Editing a nanobody against a Nudix hydrolase domain

An aspartate on a loop of the target offers its negative charge to an arginine of the starting nanobody. That target is a Nudix hydrolase domain-containing protein from an unclassified Candidatus Izimaplasma. All structures and binding outcomes here are computed, with no affinity measurements behind them.

Target sequence: MEDIMELFYDGVTKDSINKENMRVACRGIVKKDGLYLMVHLKKTDIYTFPGGGIFEGESLDECAKREVLEETGIKVKALKLKISVTEYFIDSTWTNHYFTCEIDDENNVQDLTDEEKELELEVVWKSEEEIFDIFENNMTLHEQGPQVHKREFFGFINSL

Starting nanobody: QVQLQESGGGLVQPGGSLRLSCAASGSNISNNNVGWYRQVPGKERELVATITDDGSTNFADSARGRFTISRGNAKNTVYLQMNNLKPEDTAVYYCWSDLAPSLGLRTWGQGTQVTVSS

Folding the sequences together gives this model.
């Protein structure tokens, strides 16, 4: 059974949900040797699990696989959806689907977007303790950083 | 990193018009979603208008029919044309643009004051 978490921002309530600008992203949570695969956007000091927006015609699994590969150069398999986090903003609704994954192959090349290069995306491996500290305490260099970390925190704790 | 600067605010009489500009530097915003919010001190921000990357526009009910939003072509600027201004339009107007749309991140300007008073 898939767990669902809903977060409301900008004074949005269940009666004012934006149903026209709905966005979907998928993220892969990968653990190796006690450390978790993450991406760090150095310009904003924001950390996320690797992931991004779904393409038309793409399944959730395909989206997570593709985004993890593109951002980190790691192919994954055995994806299991653990939680979906939906965020309601005044002008958009975002759903992020979090999968736990196994490494299939690490011998691939990143294919970063111009946005990711501009924000200086780097791949990092973090312990559980470091992740809790980052998501709970790191205010970042961007005003939305705490909001992004809160979403990622819910994705992480429900994957454990 | 994209930096945004609003301009065009000021004092205007009821029924008047103002044109706000949101100029971007550091990156091109022509393919970004861009919007305008306004805030009266002590109140939550209120959506005014948005323009998406495909050119679709959205307006708050309070602005519909009086305001338009448009892009400057190669000038990396978005405009908010405000006509038939009313005292209740008095607020600080902020623009925002996508920064990392894959993450829903935005960048914000510092705001420009619009005051409608006789």
């Amino acid at each position: 059974m898939e767990d669902i978490m809903e977060l409301f921002y900008d004074g949005v309530t269940k009666d004012s949900i934006n149903k026209e600008n709905m966005r979907v992203a998928c993220r892969g949570i990968v653990k190796k040797d006690g450390l978790y695969l993450m991406v760090h956007l150095k310009k904003t000091d924001i950390y996320t699990f690797p992931g991004g927006g779904i393409f038309e015609g793409e399944s959730l699994d395909e989206c997570a696989k593709r985004e993890v590969l593109e951002e980190t150069g790691i192919k994954v398999k055995a994806l299991k959806l653990k939680i979906s986090v939906t965020e309601y903003f005044i002008d958009s609704t975002w759903t992020n689907h979090y999968f736990t994954c196994e490494i299939d192959d690490e011998n691939n090349v990143q294919d970063l977007t111009d946005e990711e290069k501009e924000l200086e995306l780097e791949v990092v491996w973090k312990s559980e303790e470091e992740i809790f500290d980052i998501f709970e305490n790191n205010m970042t260099l961007h005003e939305q950083g705490p909001q992004v970390h809160k979403r990622e925190f819910f994705g992480f704790i429900n994957s454990l | 990193q994209v930096q945004l600067q609003e301009s065009g605010g000021g004092l205007v009489q009821p029924g008047g018009s103002l044109r706000l500009s949101c100029a971007a530097s550091g990156s091109n915003i022509s393919n970004n979603n861009v919007g305008w919010y306004r805030q009266v001190p002590g109140k939550e921000r209120e959506l005014v208008a948005t323009i998406t990357d495909d050119g679709s526009t959205n307006f708050a009910d309070s602005a519909r029919g009086r305001f338009t939003i448009s892009r400057g072509n190669a000038k990396n600027t978005v405009y908010l044309q405000m006509n038939n201004l009313k005292p209740e339009d008095t607020a600080v107007y902020y623009c925002w643009s996508d920064l990392a749309p894959s993450l829903g991140l935005r960048t914000w300007g510092q705001g420009t004051q619009v005051t409608v008073s006789s």

Numbering runs sequentially along each chain rather than by an antibody scheme. The aspartate is Asp91, and its partner is Arg106 in the binder's CDR3 loop. The binder's Leu105 rests against the target's Ile46, His142 and Gln144, while its Leu99 and Ala100 meet the target's Leu119 and Glu115. Each trial edits the current lead, initially this design, and is compared with it.

The first trial makes the CDR3 edits Gly104Phe and Arg106Gln, and the result is expected to be a much weaker binder. Both original residues hydrogen-bond through their backbones to the target's Gln144, and the variant cannot be placed reliably. Glutamine cannot form the salt bridge to Asp91, a plausible cost, though either edit could be responsible.

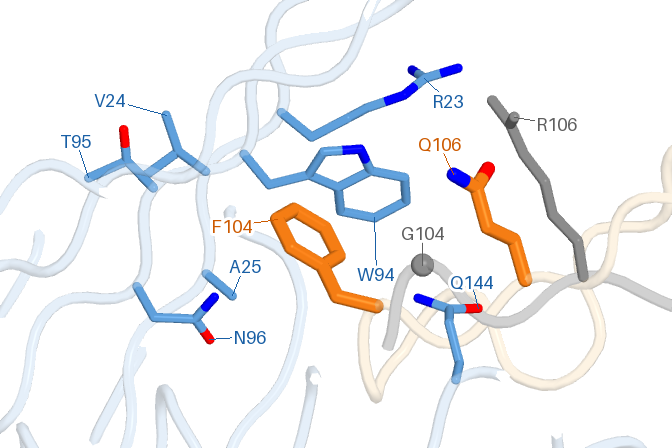
Gly104Phe and Arg106Gln near the target's Trp94 and Gln144, with old side chains in gray, new ones in orange and target residues in blue. Throughout, dashed lines are the polar contacts of just the one model drawn; only those that persist from model to model count as bonds in the text.

Gly26Leu in CDR1 with Leu103Arg in CDR3 leaves predicted binding about the same. Position 26 makes no lasting contact either way. Leu103 only grazes the target, whereas arginine leans on the target's Leu41 and forms salt bridges with Glu71 and Glu116. It also approaches the target's Arg27, and that repulsion may cancel the gain. The lead is unchanged.

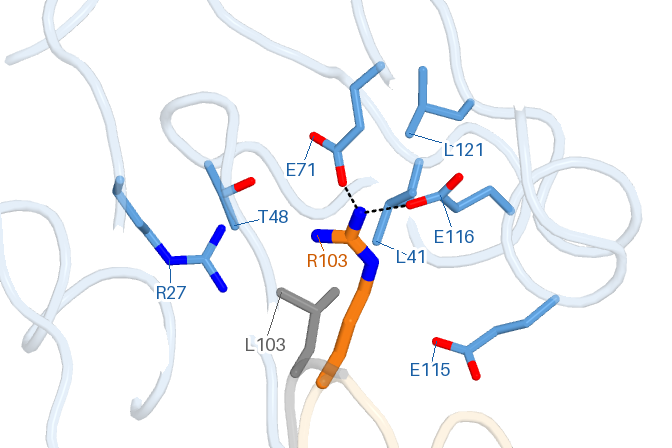
Leu103Arg among the target's Arg27, Leu41, Glu71 and Glu116.

With Ala100Met and Pro101Ala in CDR3, the nanobody is predicted to bind more weakly. Ala100 had rested against the target's Glu115, which Pro101 brushed. The variant's position is uncertain, so contacts cannot explain the loss.

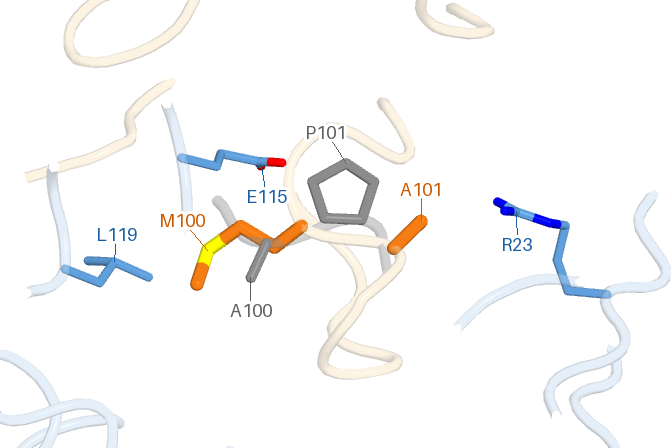
Ala100Met and Pro101Ala near the target's Arg23, Glu115 and Leu119.

Ala100Leu on its own is expected to give a stronger binder and becomes the current lead. Leucine keeps the contact with the target's Glu115 and extends to Leu41 and Leu119, probably covering hydrophobic surface that alanine is too short to reach. Elsewhere in the binder, Ser102 loses its hydrogen bond to Glu115, framework Tyr37 gains one to Asp91, and Leu103 settles against the target's Thr48.

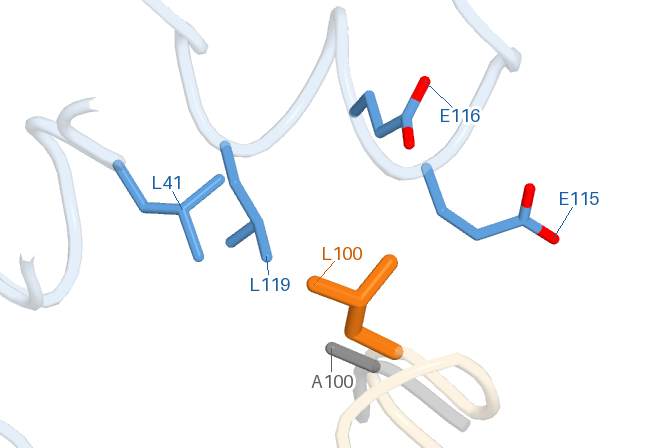
Ala100Leu beside the target's Leu41, Glu115 and Leu119.

Next come Leu105Phe and Arg106His, which together are predicted to bind far more weakly. No dependable arrangement emerges. A rigid ring may fit poorly where leucine meets the target's Ile46, and histidine, shorter than arginine and mostly neutral, is a poor partner for Asp91. The trial cannot separate these possibilities.

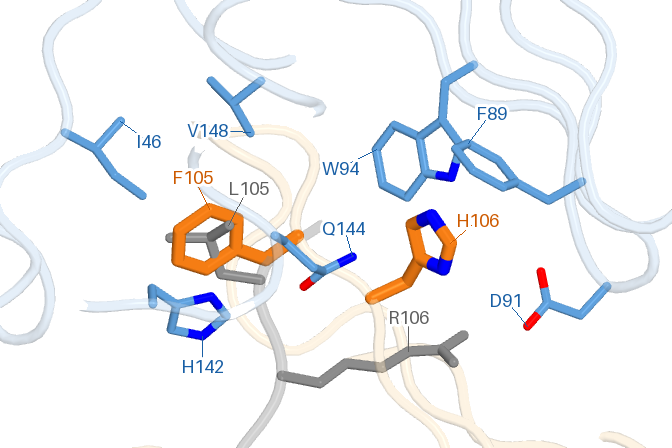
Leu105Phe and Arg106His near the target's Ile46, Asp91, His142 and Gln144.

The pair Gly104Thr and Leu105Tyr is expected to make a much weaker binder, again with no trustworthy placement. Both original residues touch the target's Gln144. A second aromatic ring at 105 suggests a poor fit there, but threonine's branched side chain could also strain the backbone at 104.

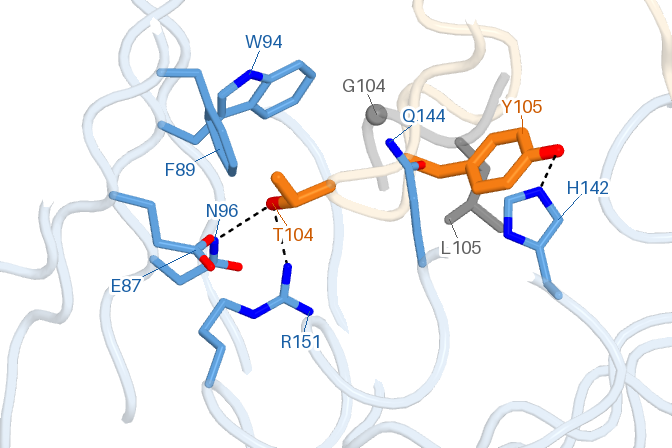
Gly104Thr and Leu105Tyr near the target's Phe89, Trp94, His142 and Gln144.

Combining Asn32Arg in CDR1 with Gly104Arg gives a design predicted to bind more tightly, and both edits carry forward. Asn32 had no persistent contact, but Arg32 forms salt bridges with the target's Glu115 and Glu118. Arg104 keeps glycine's backbone bond to Gln144, lies against the target's Phe89 and Trp94, hydrogen-bonds to Ser92 and pairs with Asp91. Arginine suits such a spot, with a flat, charged tip that can meet both rings and carboxylates. The binder's Ser27 also gains a hydrogen bond to Glu118, while its Gln1 lets go of that residue.

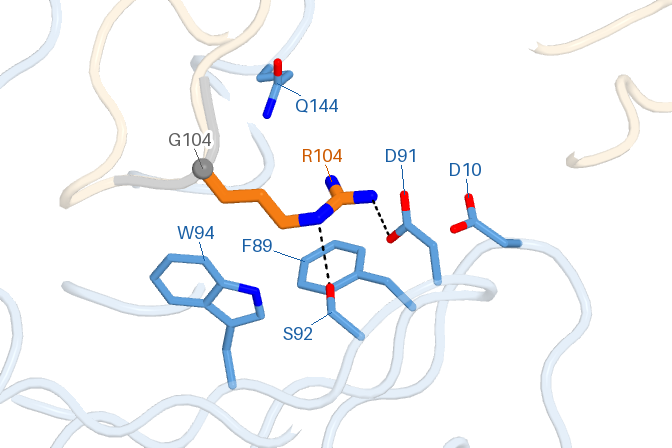
Gly104Arg with the target's Phe89, Asp91, Ser92, Trp94 and Gln144.

After Leu103Ile and Leu105Gly, the design is expected to be a far weaker binder. Position 103 trades the target's Thr48 for Val148, and glycine at 105 gives up leucine's fit against Ile46 and Gln144. The binder's Arg32 also loses its bridge to Glu118. Removing the side chain at 105 is a likely cause, although it is not tested alone.

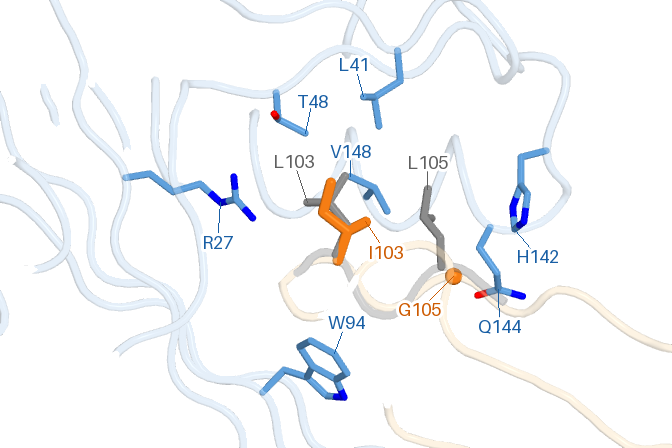
Leu103Ile and Leu105Gly near the target's Thr48, His142, Gln144 and Val148.

The single edit Arg104Tyr is predicted to bind more weakly. Tyrosine preserves the contacts with the target's Phe89, Trp94, Ser92 and Gln144, but offers Asp91 a neutral hydrogen bond instead of a salt bridge. With so much retained, the charge appears to matter. The binder's Pro101 also slips off Glu115.

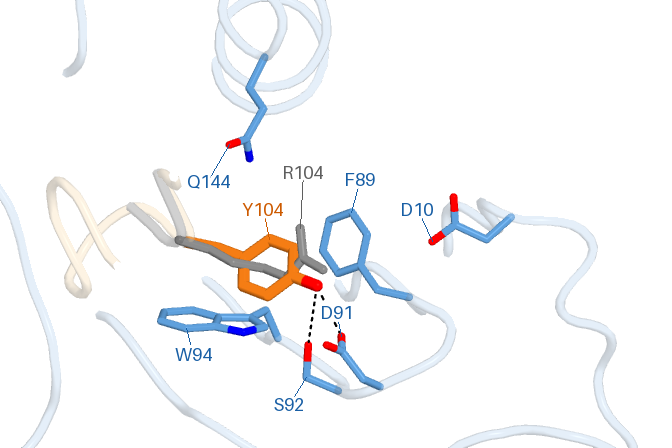
Arg104Tyr with the target's Phe89, Asp91, Ser92 and Trp94.

Leu99Ile, in CDR3, is expected to bind about as well as the current lead, which stays. Leucine sits against the target's Leu119, while isoleucine only skims it and its neighbors. The exact shape of this hydrophobic side chain seems to matter little.

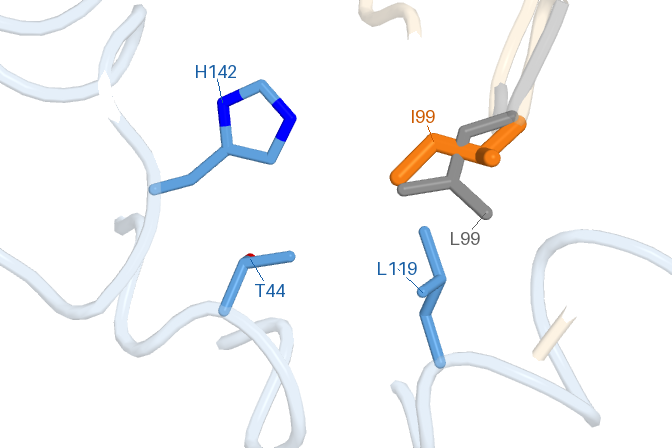
Leu99Ile near the target's Thr44, Leu119 and His142.

A weaker binder is expected from Arg32Ile. Isoleucine finds no lasting contact, so the salt bridges to the target's Glu115 and Glu118 vanish, along with the bond from the binder's Ser27 to Glu118. Each arginine of the earlier pair has now been replaced alone, and both appear to contribute.

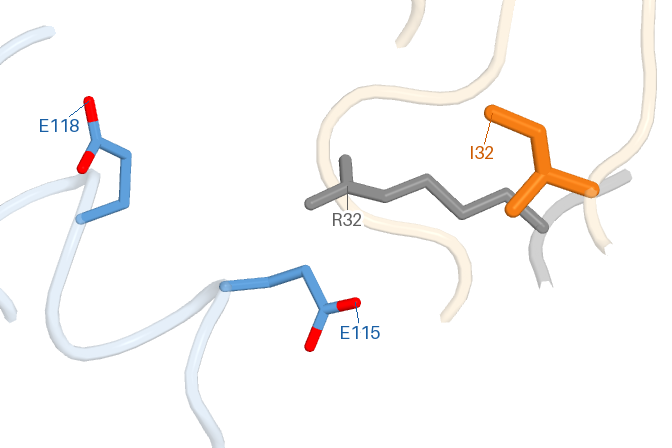
Arg32Ile opposite the target's Glu115 and Glu118.

Thr52Ser in CDR2, together with Arg104Tyr, is predicted to bind more weakly. Serine drops threonine's faint contact with the target's Arg23. Tyrosine again lacks the salt bridge to Asp91, and here also misses Ser92. The outcome resembles that of Arg104Tyr alone, with no sign that serine compensates.

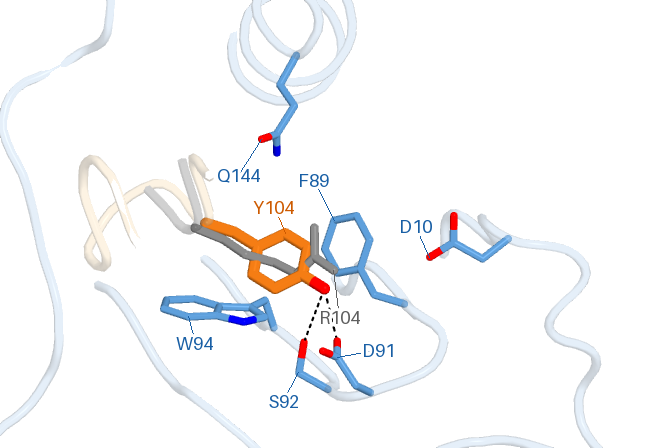
Arg104Tyr beside the target's Phe89, Asp91, Ser92 and Trp94.

Pro101Ala and Ser102Asp, neighbors in CDR3, are predicted to bind more tightly, and both enter the current lead. Unlike proline, alanine has a backbone NH to donate, and a backbone hydrogen bond to the target's Glu115 replaces proline's simple contact. Ser102 had bonded through its backbone to the target's Arg27. Aspartate instead nestles against Gly52 and hydrogen-bonds to the backbone of Gly53, despite the like charge of nearby Glu67. Neither edit can take sole credit, and Pro101Ala also appeared in an earlier pair that fared worse.

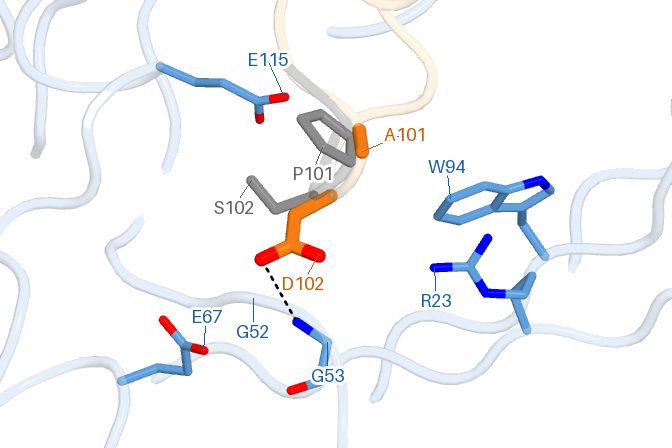
Pro101Ala and Ser102Asp near the target's Gly52, Gly53, Glu67 and Glu115.

With Ser27Asn in CDR1 and Arg106Lys, the nanobody is expected to be a weaker binder. Asparagine keeps the hydrogen bond to the target's Glu118, lysine keeps the salt bridge and backbone bonds of arginine, and the binder's Arg45 even gains a bridge to Glu143. These contacts do not explain the decline.

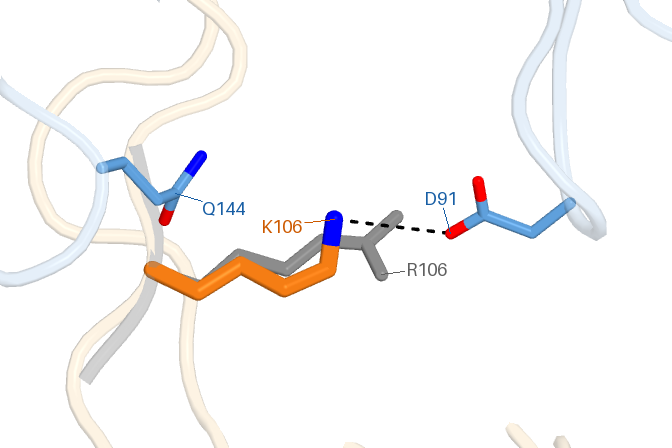
Arg106Lys beside the target's Asp91 and Gln144.

Arg32His and Leu100Gly together are predicted to bind much more weakly. Histidine hydrogen-bonds to the target's Glu115 but forfeits the salt bridge to Glu118. Glycine leaves the target's Leu41 and Leu119 uncovered, and the binder's Ala101 and Tyr37 lose their hydrogen bonds. Earlier single edits at these positions suggest that both changes cost something.

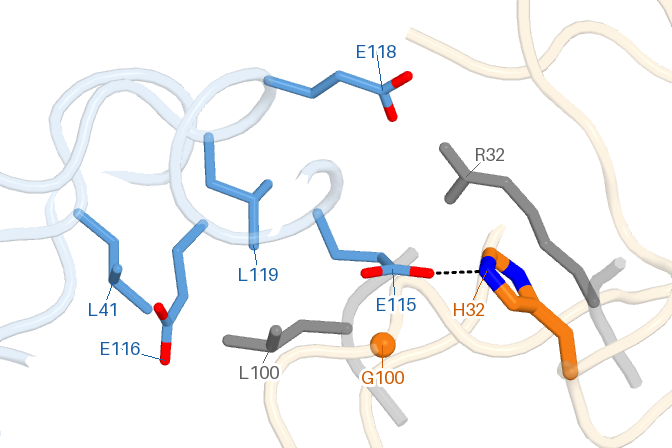
Arg32His and Leu100Gly near the target's Leu41, Glu115, Glu118 and Leu119.

Leu99Asn is expected to yield a much weaker binder. Leucine touches the target only lightly in this lead, but with asparagine the binder's Leu100 loses Leu41, Ala101 loses its bond to Glu115, and Asp102 comes near the like-charged Glu71. Since isoleucine was tolerated, a hydrophobic residue here may help hold CDR3 in shape.

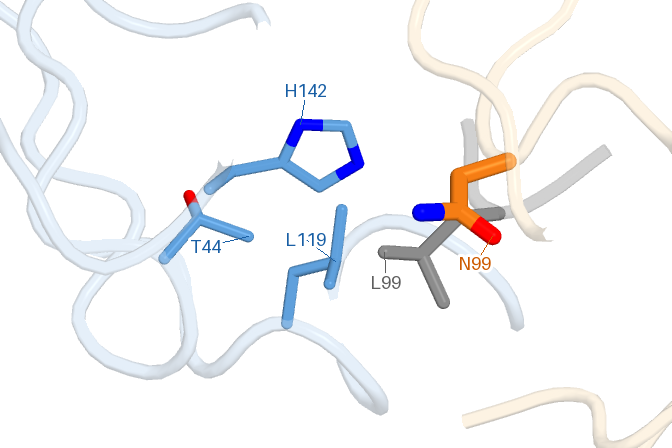
Leu99Asn near the target's Thr44, Leu119 and His142.

The best design overall carries Asn32Arg, Ala100Leu, Pro101Ala, Ser102Asp and Gly104Arg. It is predicted to bind far more tightly than the starting nanobody, with moderate confidence in the modelled interface.

Final nanobody: QVQLQESGGGLVQPGGSLRLSCAASGSNISNRNVGWYRQVPGKERELVATITDDGSTNFADSARGRFTISRGNAKNTVYLQMNNLKPEDTAVYYCWSDLLADLRLRTWGQGTQVTVSS

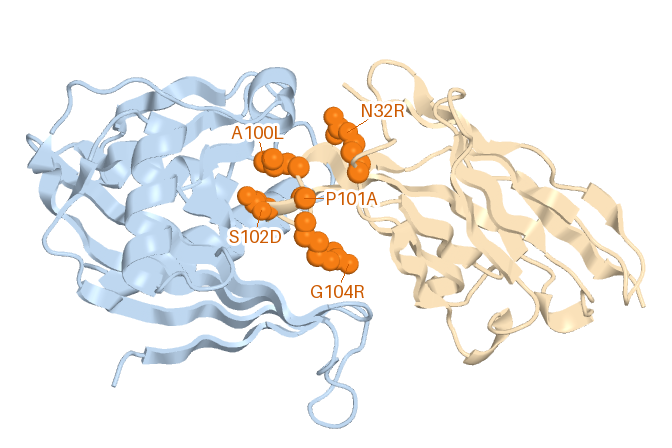
The whole final complex, with the target in pale blue, the binder in pale orange and side chains that differ from the start as orange spheres.

Against this target, the predictions favor an interface carried by CDR3, with help from CDR1. They favor arginine at binder position 104, between the target's Asp91 and its aromatic neighbors, and at 32, facing Glu115 and Glu118. They favor leucine at 100, covering the target's Leu41 and Leu119, and leucine or isoleucine at 99. Alanine at 101 and aspartate at 102 are supported as a pair. Leu105 and Arg106 look best left alone, though every replacement came with a second edit. The changes to avoid are removing the positive charge at 32 or 104, shrinking the side chain at 100, and putting a polar residue such as asparagine at 99.